The starting design was a nanobody against ArsD, an arsenite metallochaperone from Bacillota. It sat with CDR1 and CDR2 on a largely nonpolar helical patch, while CDR3 lay along neighbouring loops. Structures and outcomes alike came from computation, and none was measured. Numbering runs sequentially along each chain, without an antibody scheme.

Target sequence: MMKIEIYEPAMCCSTGVCGANVDKELLRISTIVDKLQGKGIDIERFNLSSTPSAFVNNAEVARLLVGGKQILPITLINGKVVKTAGYPTDLEINELIGE

Starting nanobody: QVQLQESGGGLVQAGGSLRLSCAASRSISNVLVENWYRQPPGMQRELVATIFLNDITNYADSVKGRFTISRDRARNTVYLQMNSLKPEDTGVYYCNAIATGRDGYTLDSYWGQGTQVTVSS

In silico complex, binder last:
């Protein structure tokens, strides 16, 4: 079973709609995540401000944090890093899930 | 502005021990990772030891079993206990902390000025 994990920078909300502000990239990724969850794909999102422990409890993510580089967001599929410093594009997601 | 200050360096005979301290001038919010680096003479800075927010540690192969990283959160201080020192451990030792940045997207890196460790044969 495929498992997707997204480790995200600190934000006011994960939907991309924070009061009057709309973050198009967050709206896009939230829409895709909802769609994939509707298909039964196991997807979890971790936010640095609300769940900082998650970032150090995952060994692959923790290793990337050591250098202090701009590496967020980080996407993993089945425990392997597939994207850093940005969310996957729609095309990348389709390829990663076999569509 | 947060400042990191190393202390405890000095001259020591091979086989001896030193304990380095890295004190923060005030508590750093949302620290994820704390590191010790060293720069041997004429070489690039290299990672020596890491302690994560969850207290898991990691060490360079060259120091495993001889060095121990630890911290005292109440004192805003990170330590490096160095035992069984070798001449190859000679260098400037730097502490480093990685925390969330002000905008939430960046990781901020804080560095000390370094402390000299010299191990004589």
């Amino acid at each position: 079973m495929m498992k997707i994990e997204i480790y995200e920078p600190a934000m006011c909300c994960s939907t991309g709609v924070c009061g009057a502000n709309v973050d198009k990239e967050l709206l896009r990724i939230s829409t895709i995540v909802d769609k994939l969850q509707g298909k039964g794909i196991d997807i979890e999102r971790f936010n640095l401000s609300s769940t900082p422990s998650a970032f150090v409890n995952n060994a692959e993510v923790a290793r990337l944090l050591v250098g202090g580089k701009q590496i967020l967001p980080i996407t993993l599929i089945n425990g392997k890093v597939v994207k850093t410093a940005g969310y996957p594009t729609d095309l990348e997601i389709n390829e990663l899930i076999g569509e | 502005q947060v400042q990191l200050q190393e202390s405890g360096g000095g001259l020591v005979q091979a086989g001896g021990s030193l304990r380095l301290s890295c004190a923060a001038s005030r508590s750093i919010s949302n620290v994820l990772v704390e590191n010790w680096y060293r720069q041997p003479p004429g070489m690039q800075r290299e990672l020596v030891a890491t302690i994560f927010l969850n207290d898991i540690t990691n060490y360079a192969d060259s120091v495993k079993g001889r060095f121990t990283i630890s911290r005292d959160r109440a004192r805003n201080t990170v330590y490096l206990q160095m035992n069984s020192l070798k001449p190859e451990d000679t260098g400037v030792y730097y502490c480093n902390a990685i925390a969330t940045g002000r905008d939430g997207y960046t990781l901020d890196s804080y560095w000390g000025q370094g402390t000299q460790v010299t191990v004589s044969s």

The binder's Val33, Leu47 and Phe52 gathered around target Val66, and its Phe52, Leu53 and Asn54 around target Val56. Binder Leu32 and Thr100 both rested on target Leu48. Each variant was built on and compared with the reference, the best design up to that point. All substitutions were in the binder.

In the Ile98 to Glu variant, the predicted interaction with the target was weakened. Both side chains lay against target Gly68, but glutamate brought a charge to a residue with no side chain to pair with it, a plausible cost. Binder Val33 also lost touch with target Leu65, while binder Leu107 gained it.

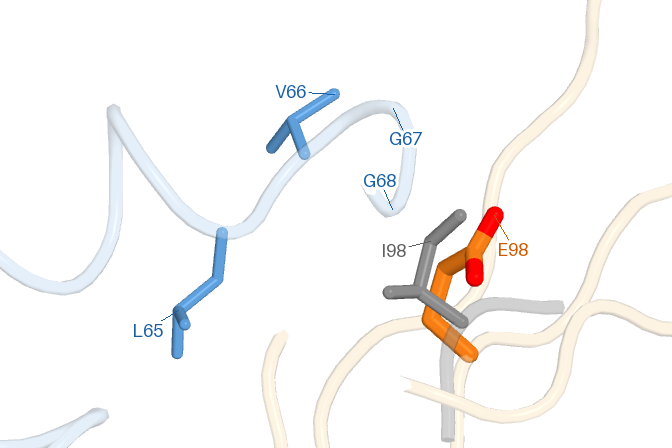
Ile98 to Glu beside target Leu65 to Gly68, with the old side chain gray, the new one orange and target residues blue. Dashes in these pictures mark polar contacts in a single prediction; only those that persist from model to model count as bonds in the text.

Asn54 to Met with Thr106 to His seemed, in the prediction, to hurt binding badly. No reliable pose emerged. Asn54 in CDR2 had hydrogen-bonded to target Asn57 and the backbone of Val56, bonds that methionine is poorly suited to make. Thr106 had only grazed target Gln70, but the two effects could not be separated.

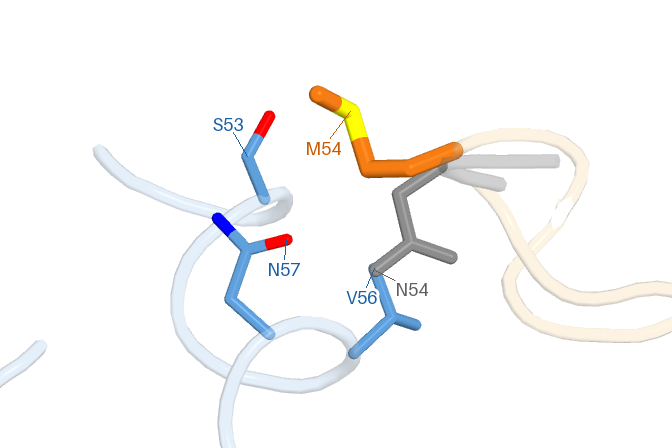
Asn54 to Met, overlaid on the earlier pose, near target Ser53, Val56 and Asn57.

Judged against the reference, Leu53 to Val greatly diminished predicted binding. The CDR2 leucine had rested on target Val56, and with valine the complex could not be placed with confidence. A shorter side chain that branches next to the backbone may fit this spot poorly despite being just as nonpolar.

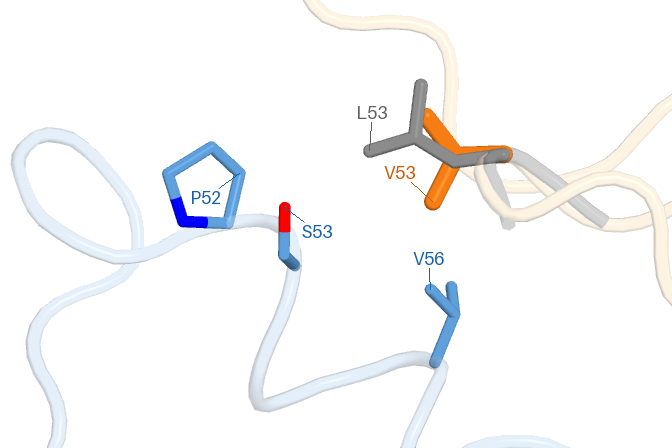
Leu53 to Val, overlaid on the earlier pose, near target Pro52, Ser53 and Val56.

In the Leu32 to His variant, the modelled interaction was much weakened and the pose became uncertain. Leu32 in CDR1 had met target Leu48, a hydrocarbon contact for which a rigid, polar ring is probably a poor replacement.

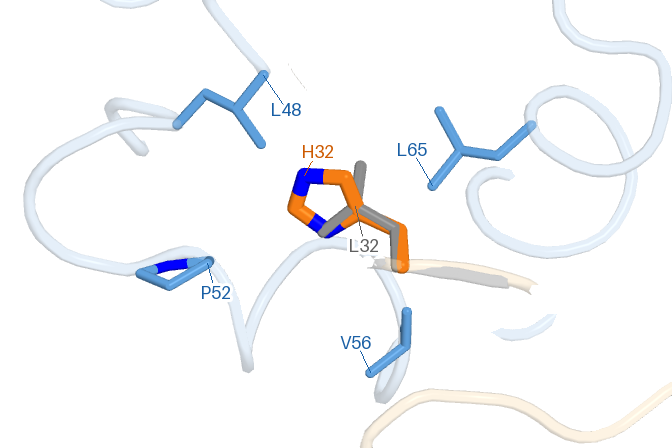
Leu32 to His, overlaid on the earlier pose, near target Leu48, Pro52, Val56 and Leu65.

Asp103 to Ser was predicted to help binding, and this variant became the reference. The CDR3 aspartate had made no consistent contact, the serine only brushed target Ala10, and binder Tyr105 let go of target Pro9. These contacts did not explain the gain, though removing a charge may have changed how the loop settled.

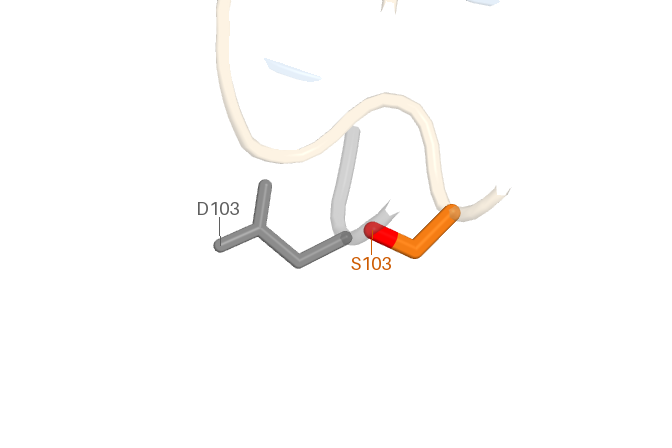
Asp103 to Ser, with the old binder overlaid on the new pose and no target residue near enough to draw.

Against the new reference, Phe52 to Leu with Ile98 to Leu sharply diminished computed binding and left no dependable pose. The Phe52 ring had bridged target Val56, Ala62 and Val66, a span that leucine may be too small to cover. The change of branching at position 98, against target Gly68, could also have contributed.

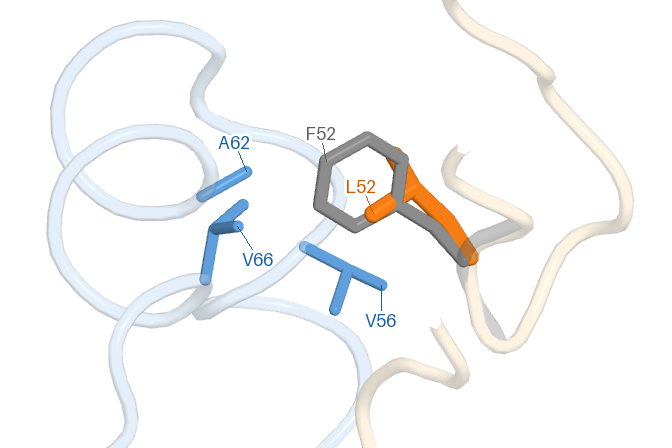
Phe52 to Leu, overlaid on the earlier pose, near target Val56, Ala62 and Val66.

In the variant combining Leu32 to Met and Thr106 to Tyr, the predicted interaction was weakened. Methionine kept leucine's contacts with target Leu48, Pro52 and Leu65 and also reached Phe55. Tyrosine lay on target Gln70 as threonine had, and binder Tyr105 regained target Pro9. The broader contact did not account for the loss, and neither substitution could be singled out.

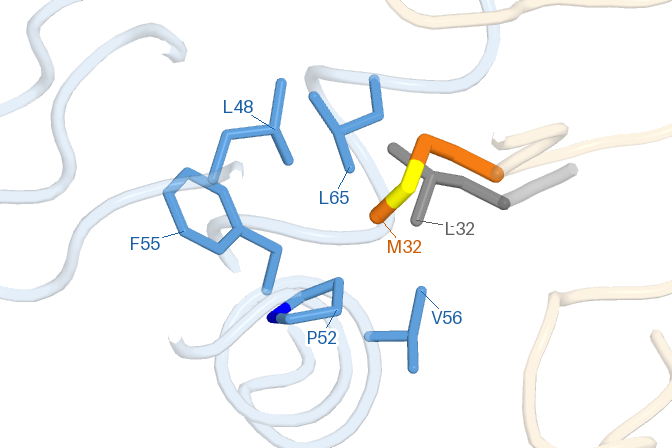
Leu32 to Met among target Leu48, Pro52, Phe55, Val56 and Leu65.

Thr100 to Ser seemed not to matter for predicted binding, so the reference stayed. Serine still touched target Leu48, and binder Tyr105 again picked up target Pro9. The threonine methyl group was apparently dispensable at this CDR3 position.

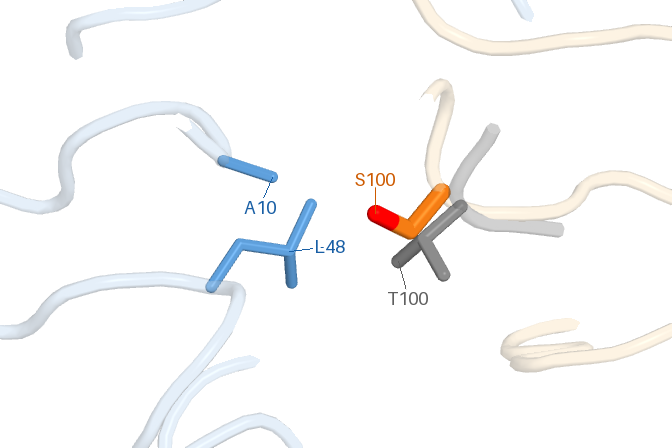
Thr100 to Ser near target Ala10 and Leu48.

Relative to the reference, Leu107 to Tyr greatly diminished modelled binding, with no trustworthy placement. Leu107 in CDR3 had hydrogen-bonded through its backbone to target Gln70. Tyrosine has the same backbone atoms, so its bulkier side chain may have kept the loop from approaching closely.

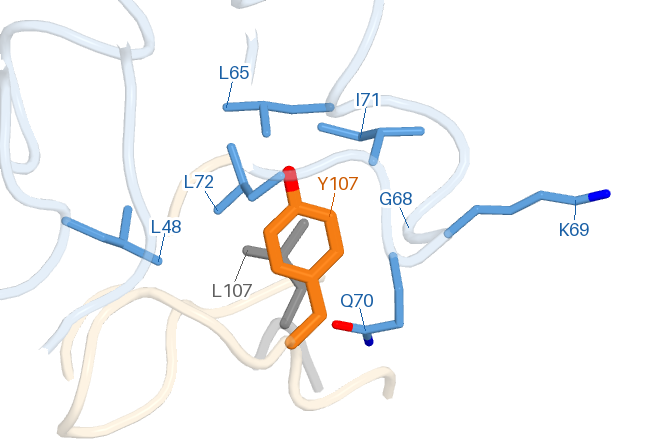
Leu107 to Tyr, overlaid on the earlier pose, near target Leu48, Leu65 and Gly68 to Leu72.

In the variant with Val33 to Ile and Thr100 to Asp, the computed interaction was much weakened and the pose was unreliable. Val33 had fitted against target Leu65 and Val66, where an extra carbon might crowd the interface. Aspartate would have put a charge beside nonpolar target Leu48. Either could have been responsible.

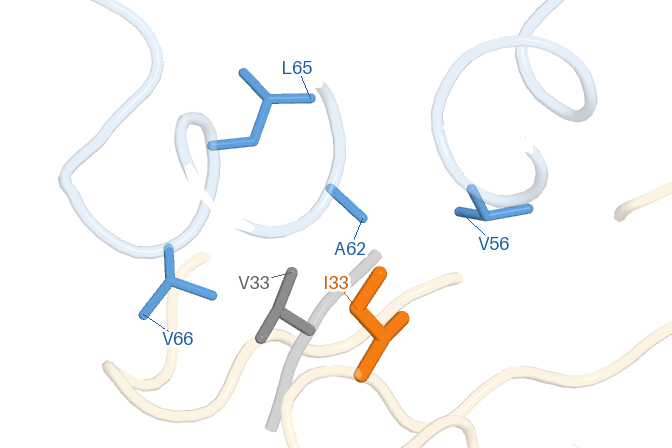
Val33 to Ile near target Val56, Ala62, Leu65 and Val66.

Asn35 to Leu was predicted to hurt binding severely, and no convincing complex formed. The asparagine had hydrogen-bonded to the backbone of target Val66. Leucine is similar in size but cannot make that bond, which suggests that a polar partner was needed even beside this nonpolar residue.

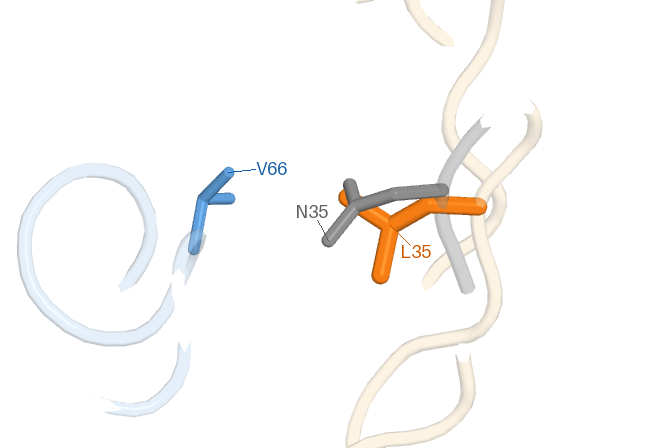
Asn35 to Leu beside target Val66.

Judged against the reference, Phe52 to Val greatly reduced expected binding and left the pose unresolved. Here position 52 changed alone, supporting the inference that a smaller aliphatic side chain could not replace the ring across target Val56, Ala62 and Val66.

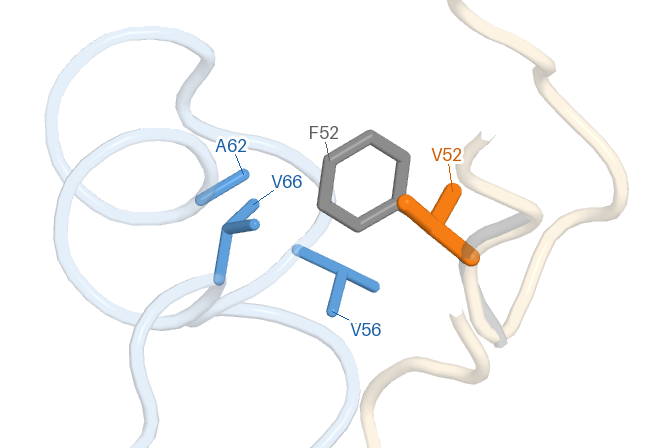
Phe52 to Val, overlaid on the earlier pose, near target Val56, Ala62 and Val66.

In the variant pairing Leu53 to Ile with Tyr105 to Leu, the predicted interaction was much weakened, without a credible pose. Leu53 had contacted target Val56, and Tyr105 in CDR3 had lain on target Ala10 and Met11. Isoleucine branches early, like the valine tried at position 53, which may be the common problem, but the pair did not isolate it.

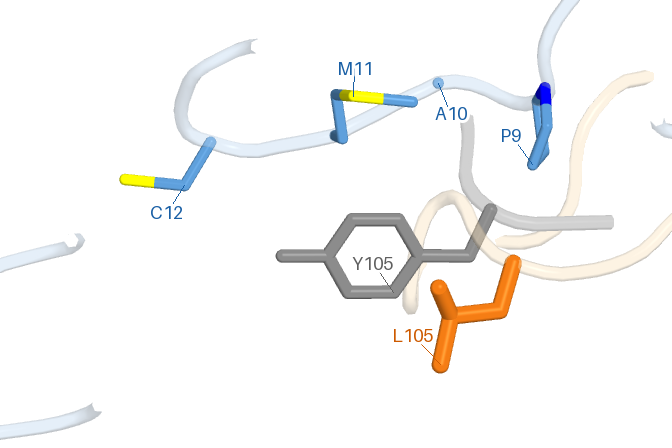
Tyr105 to Leu near target Pro9, Ala10, Met11 and Cys12.

Asn54 to Leu appeared to hurt modelled binding badly, leaving the placement in doubt. Leucine could in principle still lean on target Val56, but could not hydrogen-bond to its backbone or to Asn57. Together with the methionine variant, this pointed to the amide as the useful feature.

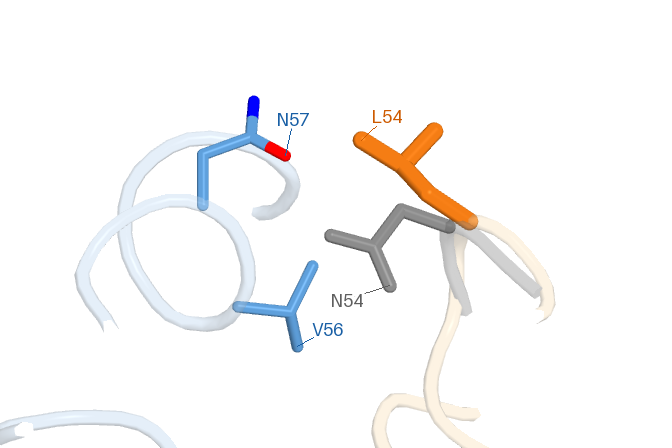
Asn54 to Leu, overlaid on the earlier pose, near target Val56 and Asn57.

Compared with the reference, Tyr105 to Ser improved predicted binding, and it was carried forward alongside Ser103. Tyrosine had covered target Ala10 and Met11, whereas serine made no lasting contact. The ring was evidently not required. A small polar residue may have let CDR3 settle better, although the contacts did not show why.

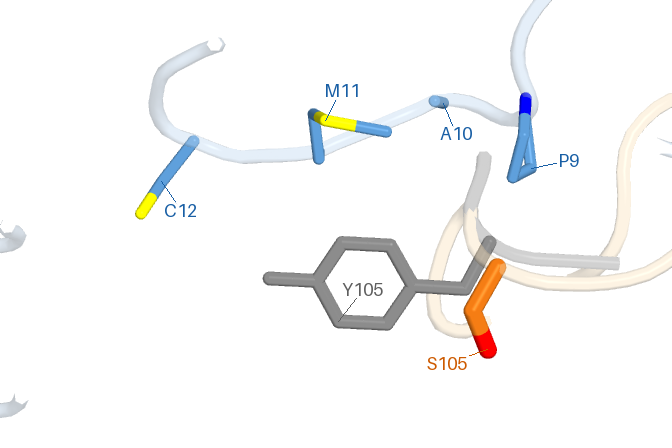
Tyr105 to Ser near target Pro9, Ala10, Met11 and Cys12.

In the variant with Leu32 to Asp and Asn35 to Phe, the computed interaction was much weakened and no firm pose was found. A charge replaced the leucine on target Leu48 and Pro52, and a bulky ring replaced the amide bonded to the backbone of target Val66. Both positions had fared poorly with single substitutions, so both may have contributed.

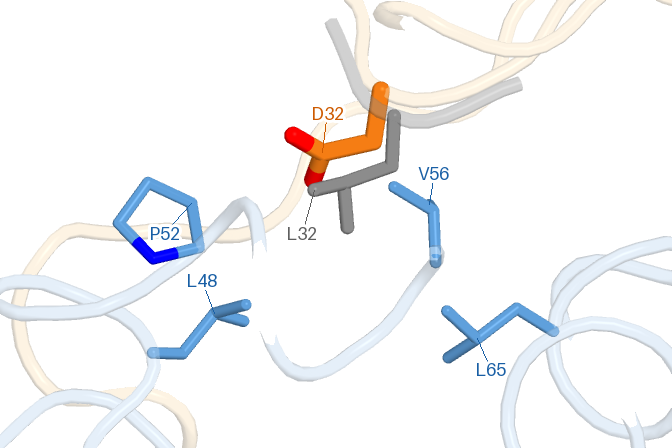
Leu32 to Asp, overlaid on the earlier pose, near target Leu48, Pro52, Val56 and Leu65.

Thr50 to Phe with Leu53 to Trp was predicted to hurt binding greatly, and the pose could not be trusted. In CDR2, Thr50 had just skimmed target Val66, while Leu53 had sat on target Pro52 and Val56. The large rings may have overfilled the space, though their separate effects were unknown.

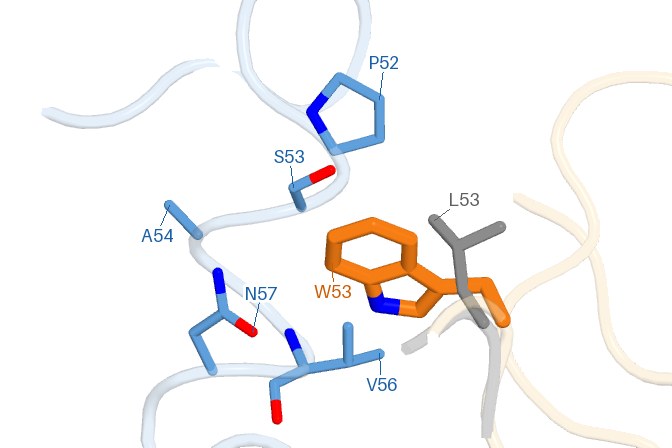
Leu53 to Trp, overlaid on the earlier pose, near target Pro52, Ser53, Ala54, Val56 and Asn57.

Judged against the reference, Ile56 to Lys with Thr100 to Pro improved predicted binding, and both were kept. Neither residue at binder position 56 in CDR2 touched the target consistently, and proline retained threonine's contact with target Leu48. Binder Asn30 gained target Pro52, while framework Leu47 lost target Val66. Proline may have stiffened CDR3 and lysine may have suited an exposed site, but neither could be credited alone.

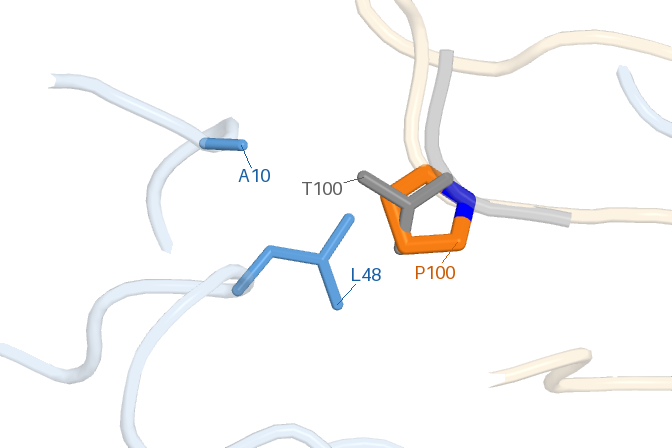
Thr100 to Pro near target Ala10 and Leu48.

That variant was the best overall, with a confidently modelled interface and far better predicted binding than the start. It carried Lys56, Pro100, Ser103 and Ser105. Its Thr106 and Leu107 both hydrogen-bonded to target Gln70, and Leu107 nestled against target Leu65, Gly68, Ile71 and Leu72.

Final nanobody: QVQLQESGGGLVQAGGSLRLSCAASRSISNVLVENWYRQPPGMQRELVATIFLNDKTNYADSVKGRFTISRDRARNTVYLQMNSLKPEDTGVYYCNAIAPGRSGSTLDSYWGQGTQVTVSS

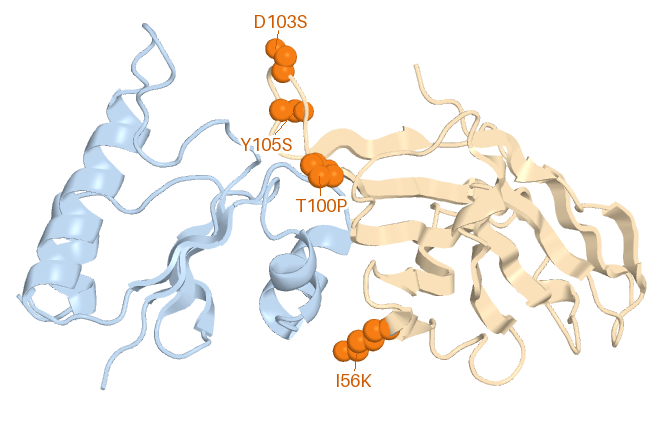
The final complex, with the target pale blue, the binder pale orange and side chains that differ from the start as orange spheres.

For this target, the predictions favored a closely fitted nonpolar core: binder Phe52 across target Val56, Ala62 and Val66, Leu53 on Pro52 and Val56, Leu32 on Leu48 and Leu65, and Val33 on Leu65 and Val66. They favored amides at binder positions 35 and 54 to satisfy the target backbone at Val66 and Val56 and to pair with Asn57. In CDR3 they favored Ile98 against target Gly68, Leu107 beside the Gln70 loop, a compact uncharged residue at 100, and serines at 103 and 105. They disfavored shrinking Phe52, reshaping Leu53, enlarging Leu107, making either asparagine nonpolar, and placing polar or charged groups at positions 32 or 98.